The target is a bacterial glycine cleavage system H protein.

Target sequence: MNFPENLRYTKDHEWIRVEGDVAIIGITDFAQHELGDIVYVEVETIGQSLEAGSVFGTVEAVKTVSDLYLPLAGTITELNPNLNNNPELVNSDPYGEGWMVKMKLNNVADVDTLMDAAAYQSLVS

Starting nanobody, numbered sequentially along its chain: EVQLVESGGGVVQPGGSLRLSCVASRITSRLPLMAWYRQTPGNQRDWLATITRNDKTYYADSVKGRFTVSRDNAKNTVYLQMNSLRPEDTALYYCRDLKRKYWGQGTLVTVSS

This is the structural model for those sequences.
């Protein structure tokens, strides 16, 4: 399992990369492995401001559908345009081209409340 | 609240065919990711097939080549065409709305000579 050290993680298996007041969100390598082949990512919350822990979308796999939980409060600004035609990028490159949404954070300092890679690795190991 | 009703089960000889239907009611939009499962007494429900909103299909190895899932969006219905049936296919068959996590009541298929 891959646990990039430049990311923060949630108990619901989302990752977040913070770049100033903008963040990029996806699901972890552990999560995509557990879900199996991803066939669709649904996000209907573009432009909405949401609290941390809110459901912002769903990921649909061959045998299951799981909710996506927002790691930190903010406004969702973009869905990865490549996922419409190539949802398998979530499986093959979960931390890179398989990113799901971008958002503007309400309070960047809240990132410090989330798990680092070591804590997340302990959770899923 | 979506309601799912399976039908088309019955008794059939080995090598025979059946077509199961799953009608969804109280739907305001197109059917989402839909699946078929089956269950024998004392066991967990086994996944058989999935059909996506874009009609892409996926099958468990045990039924690949024998079963075909399809849908008719105008009738809010998902089908499972079962060919070359074997005694081990005897089970209660369920459809499921994977997005809303609803199950149907099941329809019994018995493959027996």
């Amino acid at each position: 399992m891959n646990f990039p050290e430049n990311l923060r993680y949630t108990k619901d298996h989302e990752w977040i990369r913070v770049e100033g007041d903008v963040a990029i969100i996806g699901i972890t390598d552990f999560a995509q492995h557990e879900l199996g082949d991803i066939v669709y990512v649904e996000v209907e919350t573009i432009g909405q401001s949401l609290e941390a822990g809110s459901v912002f979308g769903t990921v649909e796999a061959v045998k299951t559908v799981s909710d996506l939980y927002l790691p930190l409060a903010g406004t969702i600004t973009e869905l990865n345009p490549n996922l419409n035609n190539n949802p398998e990028l979530v499986n093959s490159d979960p931390y890179g081209e398989g990113w799901m949404v971008k958002m503007k954070l309400n309070n960047v300092a809240d990132v410090d409340t989330l798990m680092d890679a070591a804590a997340y690795q302990s959770l899923v190991s | 609240e979506v309601q799912l009703v399976e039908s088309g089960g019955g008794v059939v000889q080995p090598g025979g065919s059946l077509r199961l239907s799953c009608v969804a009611s109280r739907i305001t939009s197109r059917l989402p990711l839909m699946a078929w499962y089956r269950q024998t007494p004392g066991n967990q429900r086994d996944w058989l097939a999935t059909i996506t909103r874009n009609d892409k299909t996926y099958y468990a190895d045990s039924v690949k080549g024998r079963f075909t899932v399809s849908r008719d969006n105008a009738k809010n219905t998902v089908y499972l065409q079962m060919n070359s049936l074997r005694p081990e296919d005897t089970a209660l068959y369920y459809c499921r709305d994977l997005k809303r996590k609803y199950w149907g009541q099941g329809t019994l298929v018995t493959v027996s000579s």

All structures and binding outcomes here are computed predictions, not measurements.

In the starting binder's CDR2, K56 has no steady contact, while Y58 rests against the target's V39 and V62. Is K56→R + Y58→V positive, negative or null for predicted affinity?

Prediction: Strongly negative, most likely. The variant cannot be placed reliably. Losing the aromatic surface may matter in this setting, but either replacement could be responsible.

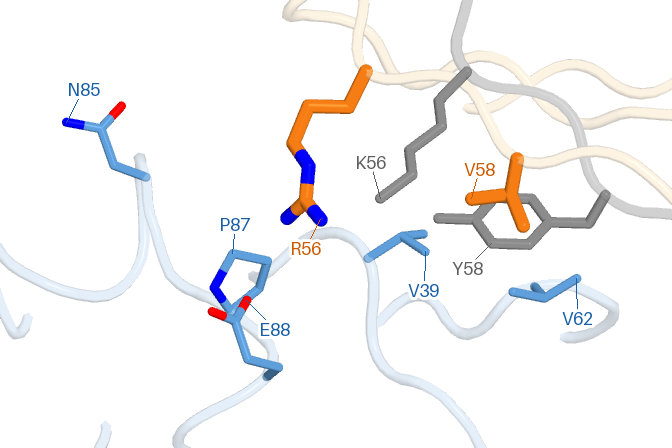
Y58→V and K56→R near the target's V39, V62 and N85, with old side chains gray, new ones orange and target residues blue. The close-ups each come from a single predicted structure, whose polar contacts are dashed; a bond that most other predictions lack is treated as absent in the text.

Binder T50 touches the target's V62 and hydrogen-bonds to its backbone. Binder R53 meets target Y40 and forms a salt bridge with E60, while CDR3's K101 bonds to the target's V65 backbone. Which is predicted to bind more tightly, T50→F + R53→Y + K101→E or the current lead?

Prediction: The current lead, by far. No dependable complex emerges. Phenylalanine cannot supply threonine's hydrogen bond, and the added negative charge may suit this acidic target poorly.

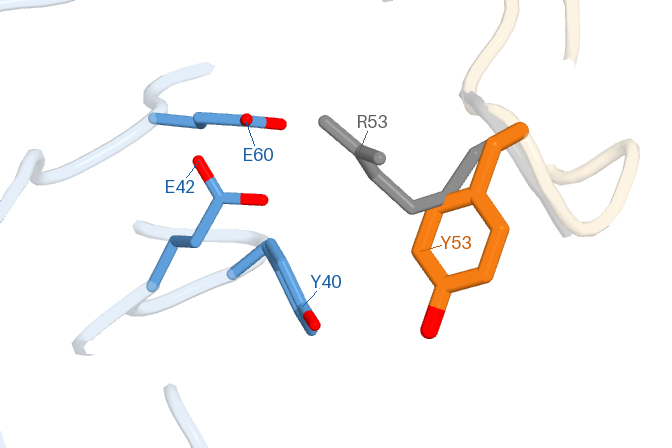
R53→Y, laid onto the earlier pose, with the target's Y40, E42 and E60.

Binder L33, in CDR1, grazes the target around E60, and K99, in CDR3, pairs with target E42 and E60, bonds to T58 and touches V65. Binder Y58 and K101 keep their starting contacts. True or false: L33→Y + Y58→F + K99→Y + K101→W changes predicted binding very little.

Prediction: False; it deteriorates sharply. The binder's position becomes uncertain, perhaps because aromatic rings crowd the interface and cannot replace lysine's salt bridges.

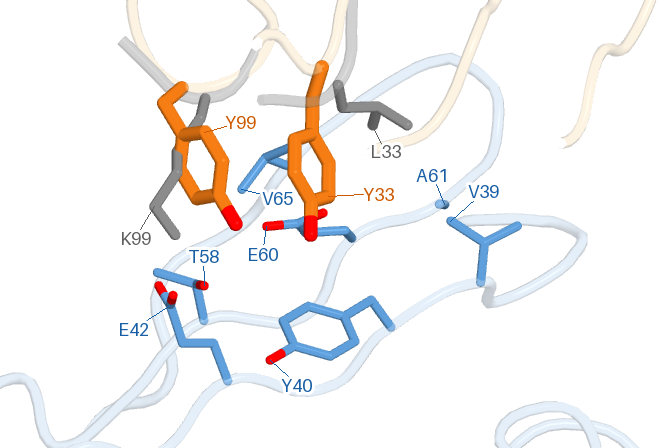
K99→Y and L33→Y, laid onto the earlier pose, with the target's E42, T58, E60 and V65.

Binder P32, in CDR1, has no lasting contact, and L98, in CDR3, leans on the target's K63. Is predicted binding gained or reduced with P32→K + L98→G?

Prediction: Reduced. Binder K32 pairs with target E42, and G98's backbone bonds to target T64 and V65. However, binder K99 trades target E42 and E60 for D67, and binder K101 loses its bond. The rearrangement seems to cost more than it returns here.

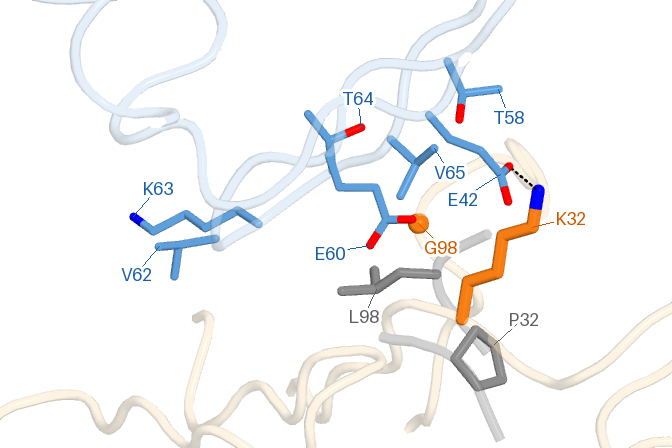
L98→G and P32→K with the target's E42, K63, T64 and V65.

Binder L33 skims the target, T50 holds its V62, and R53 and K99 pair with its glutamates. Up, down or flat: where does L33→M + T50→E + R53→E + K99→R take predicted binding?

Prediction: Far down. The variant finds no convincing placement. Repulsion between the new glutamates and the target's acidic strands is a plausible cause.

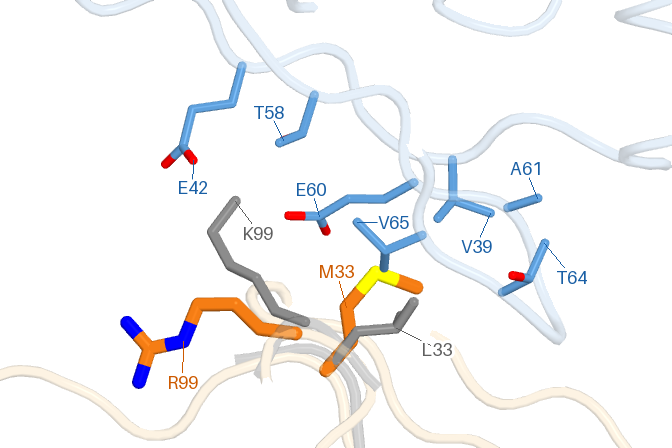
K99→R and L33→M, laid onto the earlier pose, with the target's E42, T58 and E60.

Binder L33 and R53 lie by the target's E60, T52 against its V39, and L98 against its K63. Rate L33→E + T52→A + R53→D + L98→F as positive, negative or null for predicted affinity.

Prediction: Very negative, most likely. No trustworthy complex forms. Acidic side chains again arrive beside target E60, which probably hurts, although their effect is not isolated.

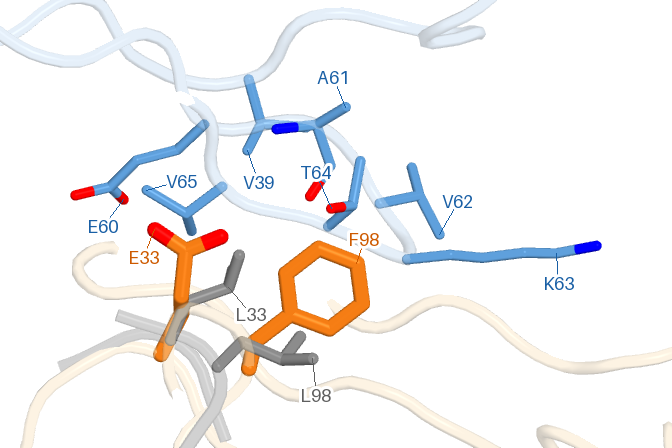
L98→F and L33→E, laid onto the earlier pose, with the target's E60, K63 and V65.

Binder T52 and L98 touch the target's V39 and K63 respectively, while R53 and K99 share its E60. Does T52→L + R53→W + L98→Y + K99→M or the current lead bind more tightly in the prediction?

Prediction: The current lead, by a wide margin. The variant's placement is unreliable. It may suffer from swapping charged partners for greasy bulk over a polar surface.

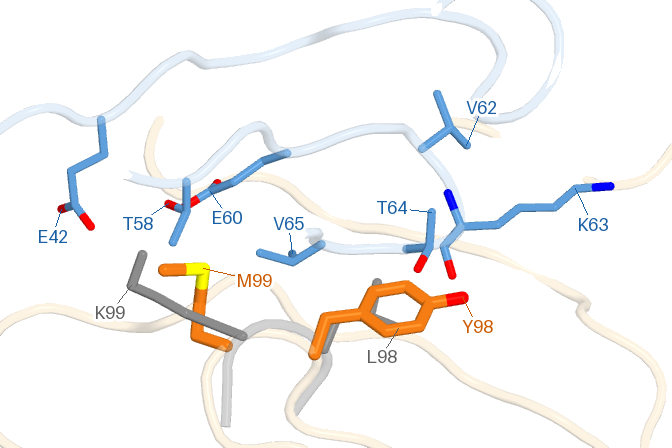
K99→M and L98→Y, laid onto the earlier pose, with the target's E42, E60 and K63.

Binder R53 reaches the target's Y40 and E60, and L98 lies along its K63. True or false: R53→G + L98→I leaves predicted binding nearly unchanged.

Prediction: False; it falls steeply. The complex is no longer well defined. Glycine offers no side chain to target Y40, and isoleucine's branch near the backbone may fit poorly.

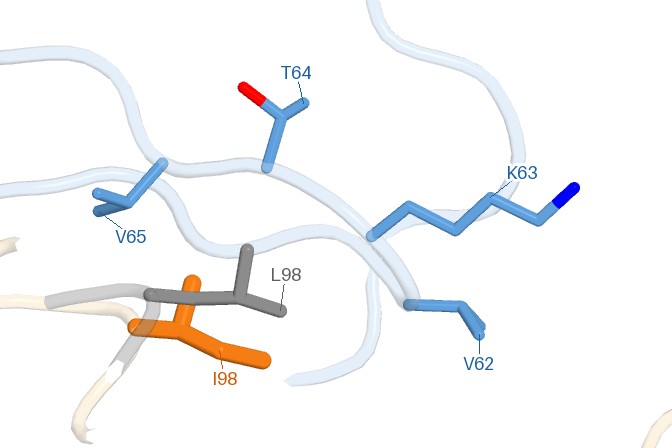
L98→I with the target's V62, K63, T64 and V65.

In CDR2, binder T52 touches the target's V39, and R53 its Y40 and E60. Does T52→P + R53→K gain or reduce predicted binding?

Prediction: Gained, and this variant becomes the current lead. Binder P52 covers target V39 and Y40, while K53 keeps Y40 and pairs with target E42 and E44. Binder N54 now touches target Y40 and bonds to N84's backbone, and binder K56 bonds to the target's N85 backbone, though K101 loses its bond. Proline may stiffen the loop in a shape that reaches the target's helix.

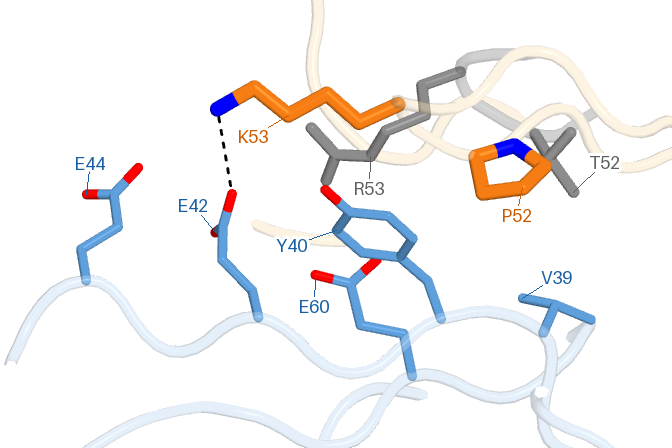
R53→K and T52→P with the target's V39, Y40, E42 and E44.

Binder K53 now meets the target's Y40, E42 and E44, and K99 its E42, T58 and E60. Does K53→P + K99→N send predicted binding up, down or leave it flat?

Prediction: Well down. Binder P53 still touches target Y40 and N99 hydrogen-bonds to target E60, but neither can form a salt bridge. Removing both charges from this acidic patch probably explains the drop.

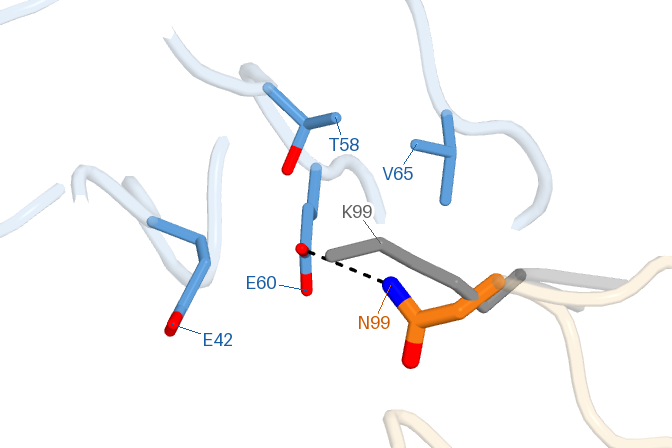
K99→N with the target's E42, T58, E60 and V65.

Binder L31, in CDR1, has no stable contact, K56 bonds to the target's N85 backbone, and L98 touches its K63. Is L31→S + K56→R + L98→G positive, negative or null for predicted affinity?

Prediction: Negative, most likely. Binder S31 stays unengaged, R56 bonds to target N84 and N85, and G98 bonds through its backbone to target T64 and V65. Meanwhile binder P52, N54 and K99 let go of target Y40, N84 and E42 respectively. The contacts alone do not explain why this exchange loses.

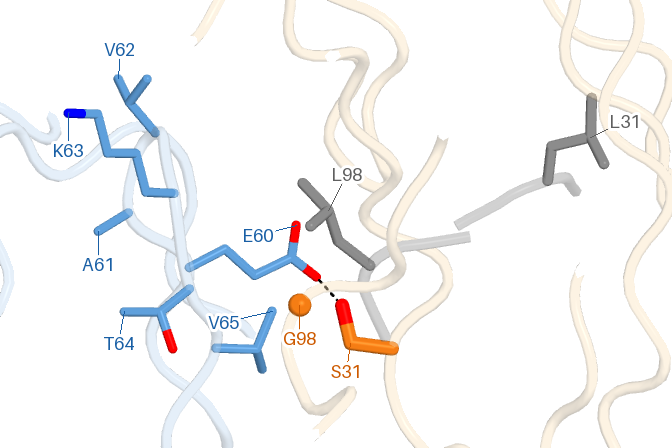
L98→G and L31→S with the target's E60, K63, T64 and V65.

Binder K53 spans the target's Y40, E42 and E44, and L98 adjoins its K63. Which has the tighter predicted binding, K53→R + L98→E or the current lead?

Prediction: The current lead, by a long way. Binder R53 holds target Y40, E42 and E60, but E98 only brushes target K63 and V65, forming no salt bridge. CDR2 also loses its bonds to the target's N84 and N85, which may add to the cost.

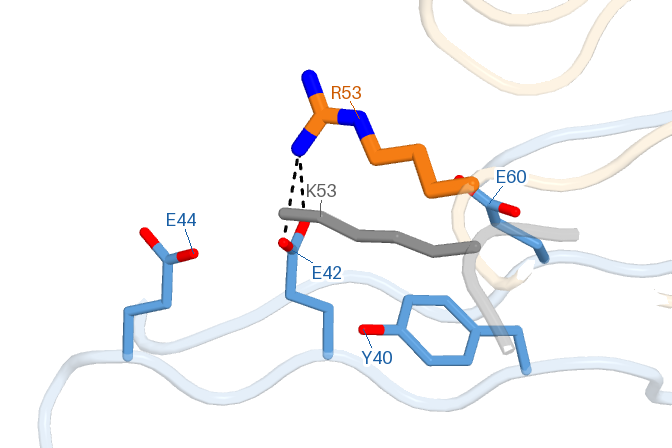
K53→R with the target's Y40, E42, E44 and E60.

Binder L33 sits against the target's E60, K56 bonds to its N85, and K99 engages its E42, T58 and E60. True or false: L33→I + K56→F + K99→V makes little difference to predicted binding.

Prediction: False; it deteriorates greatly. Binder I33 keeps its contact, but F56 merely skims target N84 and N85, and V99 hardly reaches target V65. Binder K101 gains hydrogen bonds, while P52 and K53 slip off target Y40. Nonpolar side chains seem poor substitutes for these lysines.

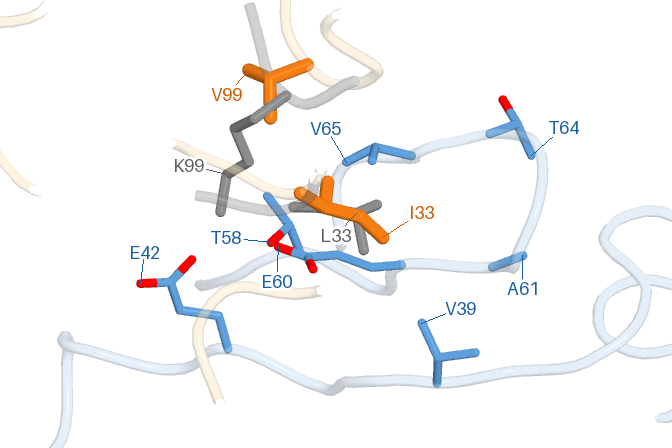
L33→I and K99→V with the target's E42, T58, E60 and V65.

Binder L31 has no steady partner, K53 meets the target's Y40, E42 and E44, K56 its N85, and Y58 its V39 and V62. Is predicted binding gained or reduced with L31→S + K53→S + K56→R + Y58→V?

Prediction: Gained, making this the current lead. Binder S53 keeps target Y40 and hydrogen-bonds to E60 through both side chain and backbone. Binder R56 bonds to target N84 and N85, V58 retains target V39, and S31 remains free. Binder K99 exchanges target E42 for D67 and, with L33, settles against target V65.

Close hydrogen bonding can apparently stand in for charge at binder position 53. K56→R + Y58→V fared badly in the starting design, so that pair's effect seems to depend on its neighbors.

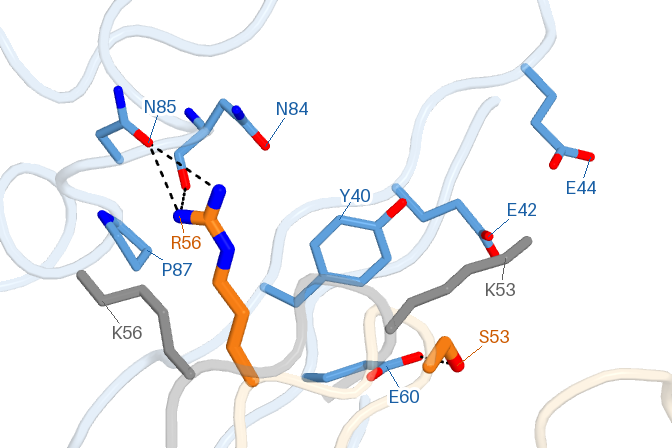
K53→S and K56→R with the target's Y40, E60, N84 and N85.

Binder P32 and M34, in CDR1, lack steady contacts, and L98 still touches the target's K63. Up, down or flat: how does P32→K + M34→R + L98→G affect predicted binding?

Prediction: Up, and the variant becomes the current lead. Binder G98 bonds backbone to backbone with target V65, while S31 now bonds to target E60 and touches V65. Binder K32 only grazes target E60, and R34 has no steady contact. Glycine may let the backbones approach, and added positive charge may help at a distance. Since L98→G appeared in earlier losing variants, any benefit probably depends on its surroundings.

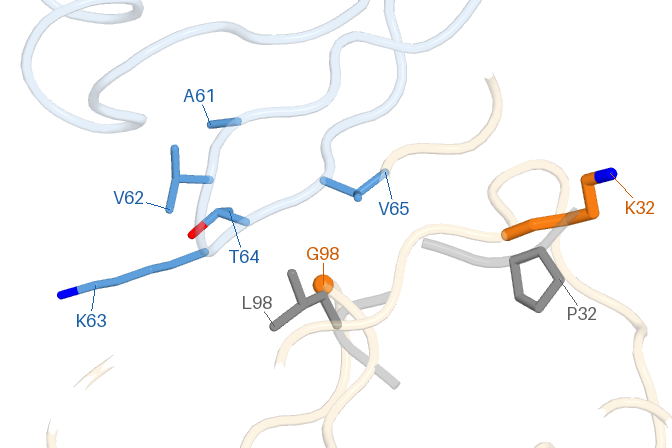
L98→G and P32→K with the target's K63, T64 and V65.

Binder T50 bonds to the target's V62 backbone, P52 rests on its V39, and G98 bonds to its V65 backbone. Rate T50→I + P52→L + G98→S as positive, negative or null for predicted affinity.

Prediction: Heavily negative, most likely. The variant cannot be positioned with confidence. Isoleucine lacks threonine's hydroxyl, and the other replacements may reshape both loops.

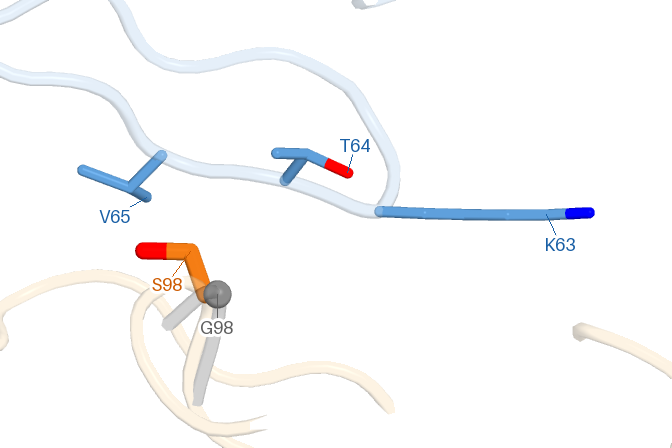
G98→S, laid onto the earlier pose, with the target's K63, T64 and V65.

The best design, predicted to bind far better than the start, carries L31→S + P32→K + M34→R + T52→P + R53→S + K56→R + Y58→V + L98→G.

Final sequence: EVQLVESGGGVVQPGGSLRLSCVASRITSRSKLRAWYRQTPGNQRDWLATIPSNDRTVYADSVKGRFTVSRDNAKNTVYLQMNSLRPEDTALYYCRDGKRKYWGQGTLVTVSS

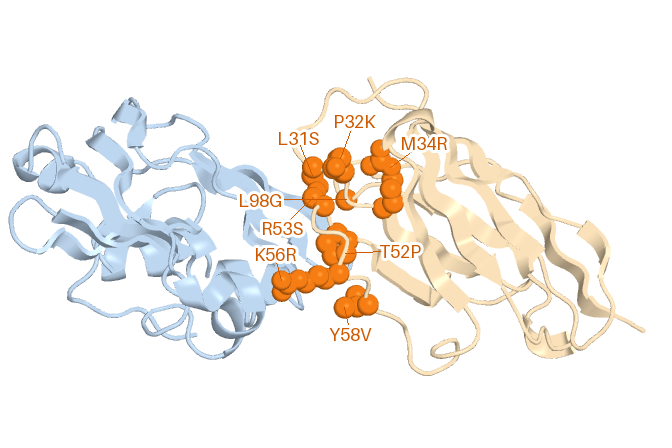
The whole final complex, with the target pale blue, the binder pale orange and the changed side chains as orange spheres.

The predictions favor a binder that covers the target's exposed valines and offers hydrogen bonds or positive charge to its acidic strands. Binder framework W47 and CDR2's T50 hold the target's V62–K63 loop, with T50 supplying a hydroxyl to the backbone. Compact, nonpolar P52 and V58 cover target V39, while binder S53 and N54 lie against target Y40. Small hydrogen-bond donors at binder positions 31 and 53 suit target E60, and a long donor at 56 reaches target N84 and N85. Binder R30 rests on target V55 and T58. Binder L33, G98 and K99 gather around target V65, with the lysine also pairing with target D67.

The predictions argue against adding acidic residues or large aromatic rings at this interface, and against replacing binder T50 or K99, since every variant that does so fares far worse. Replacements are never tested singly, so these preferences are best read as support for combinations.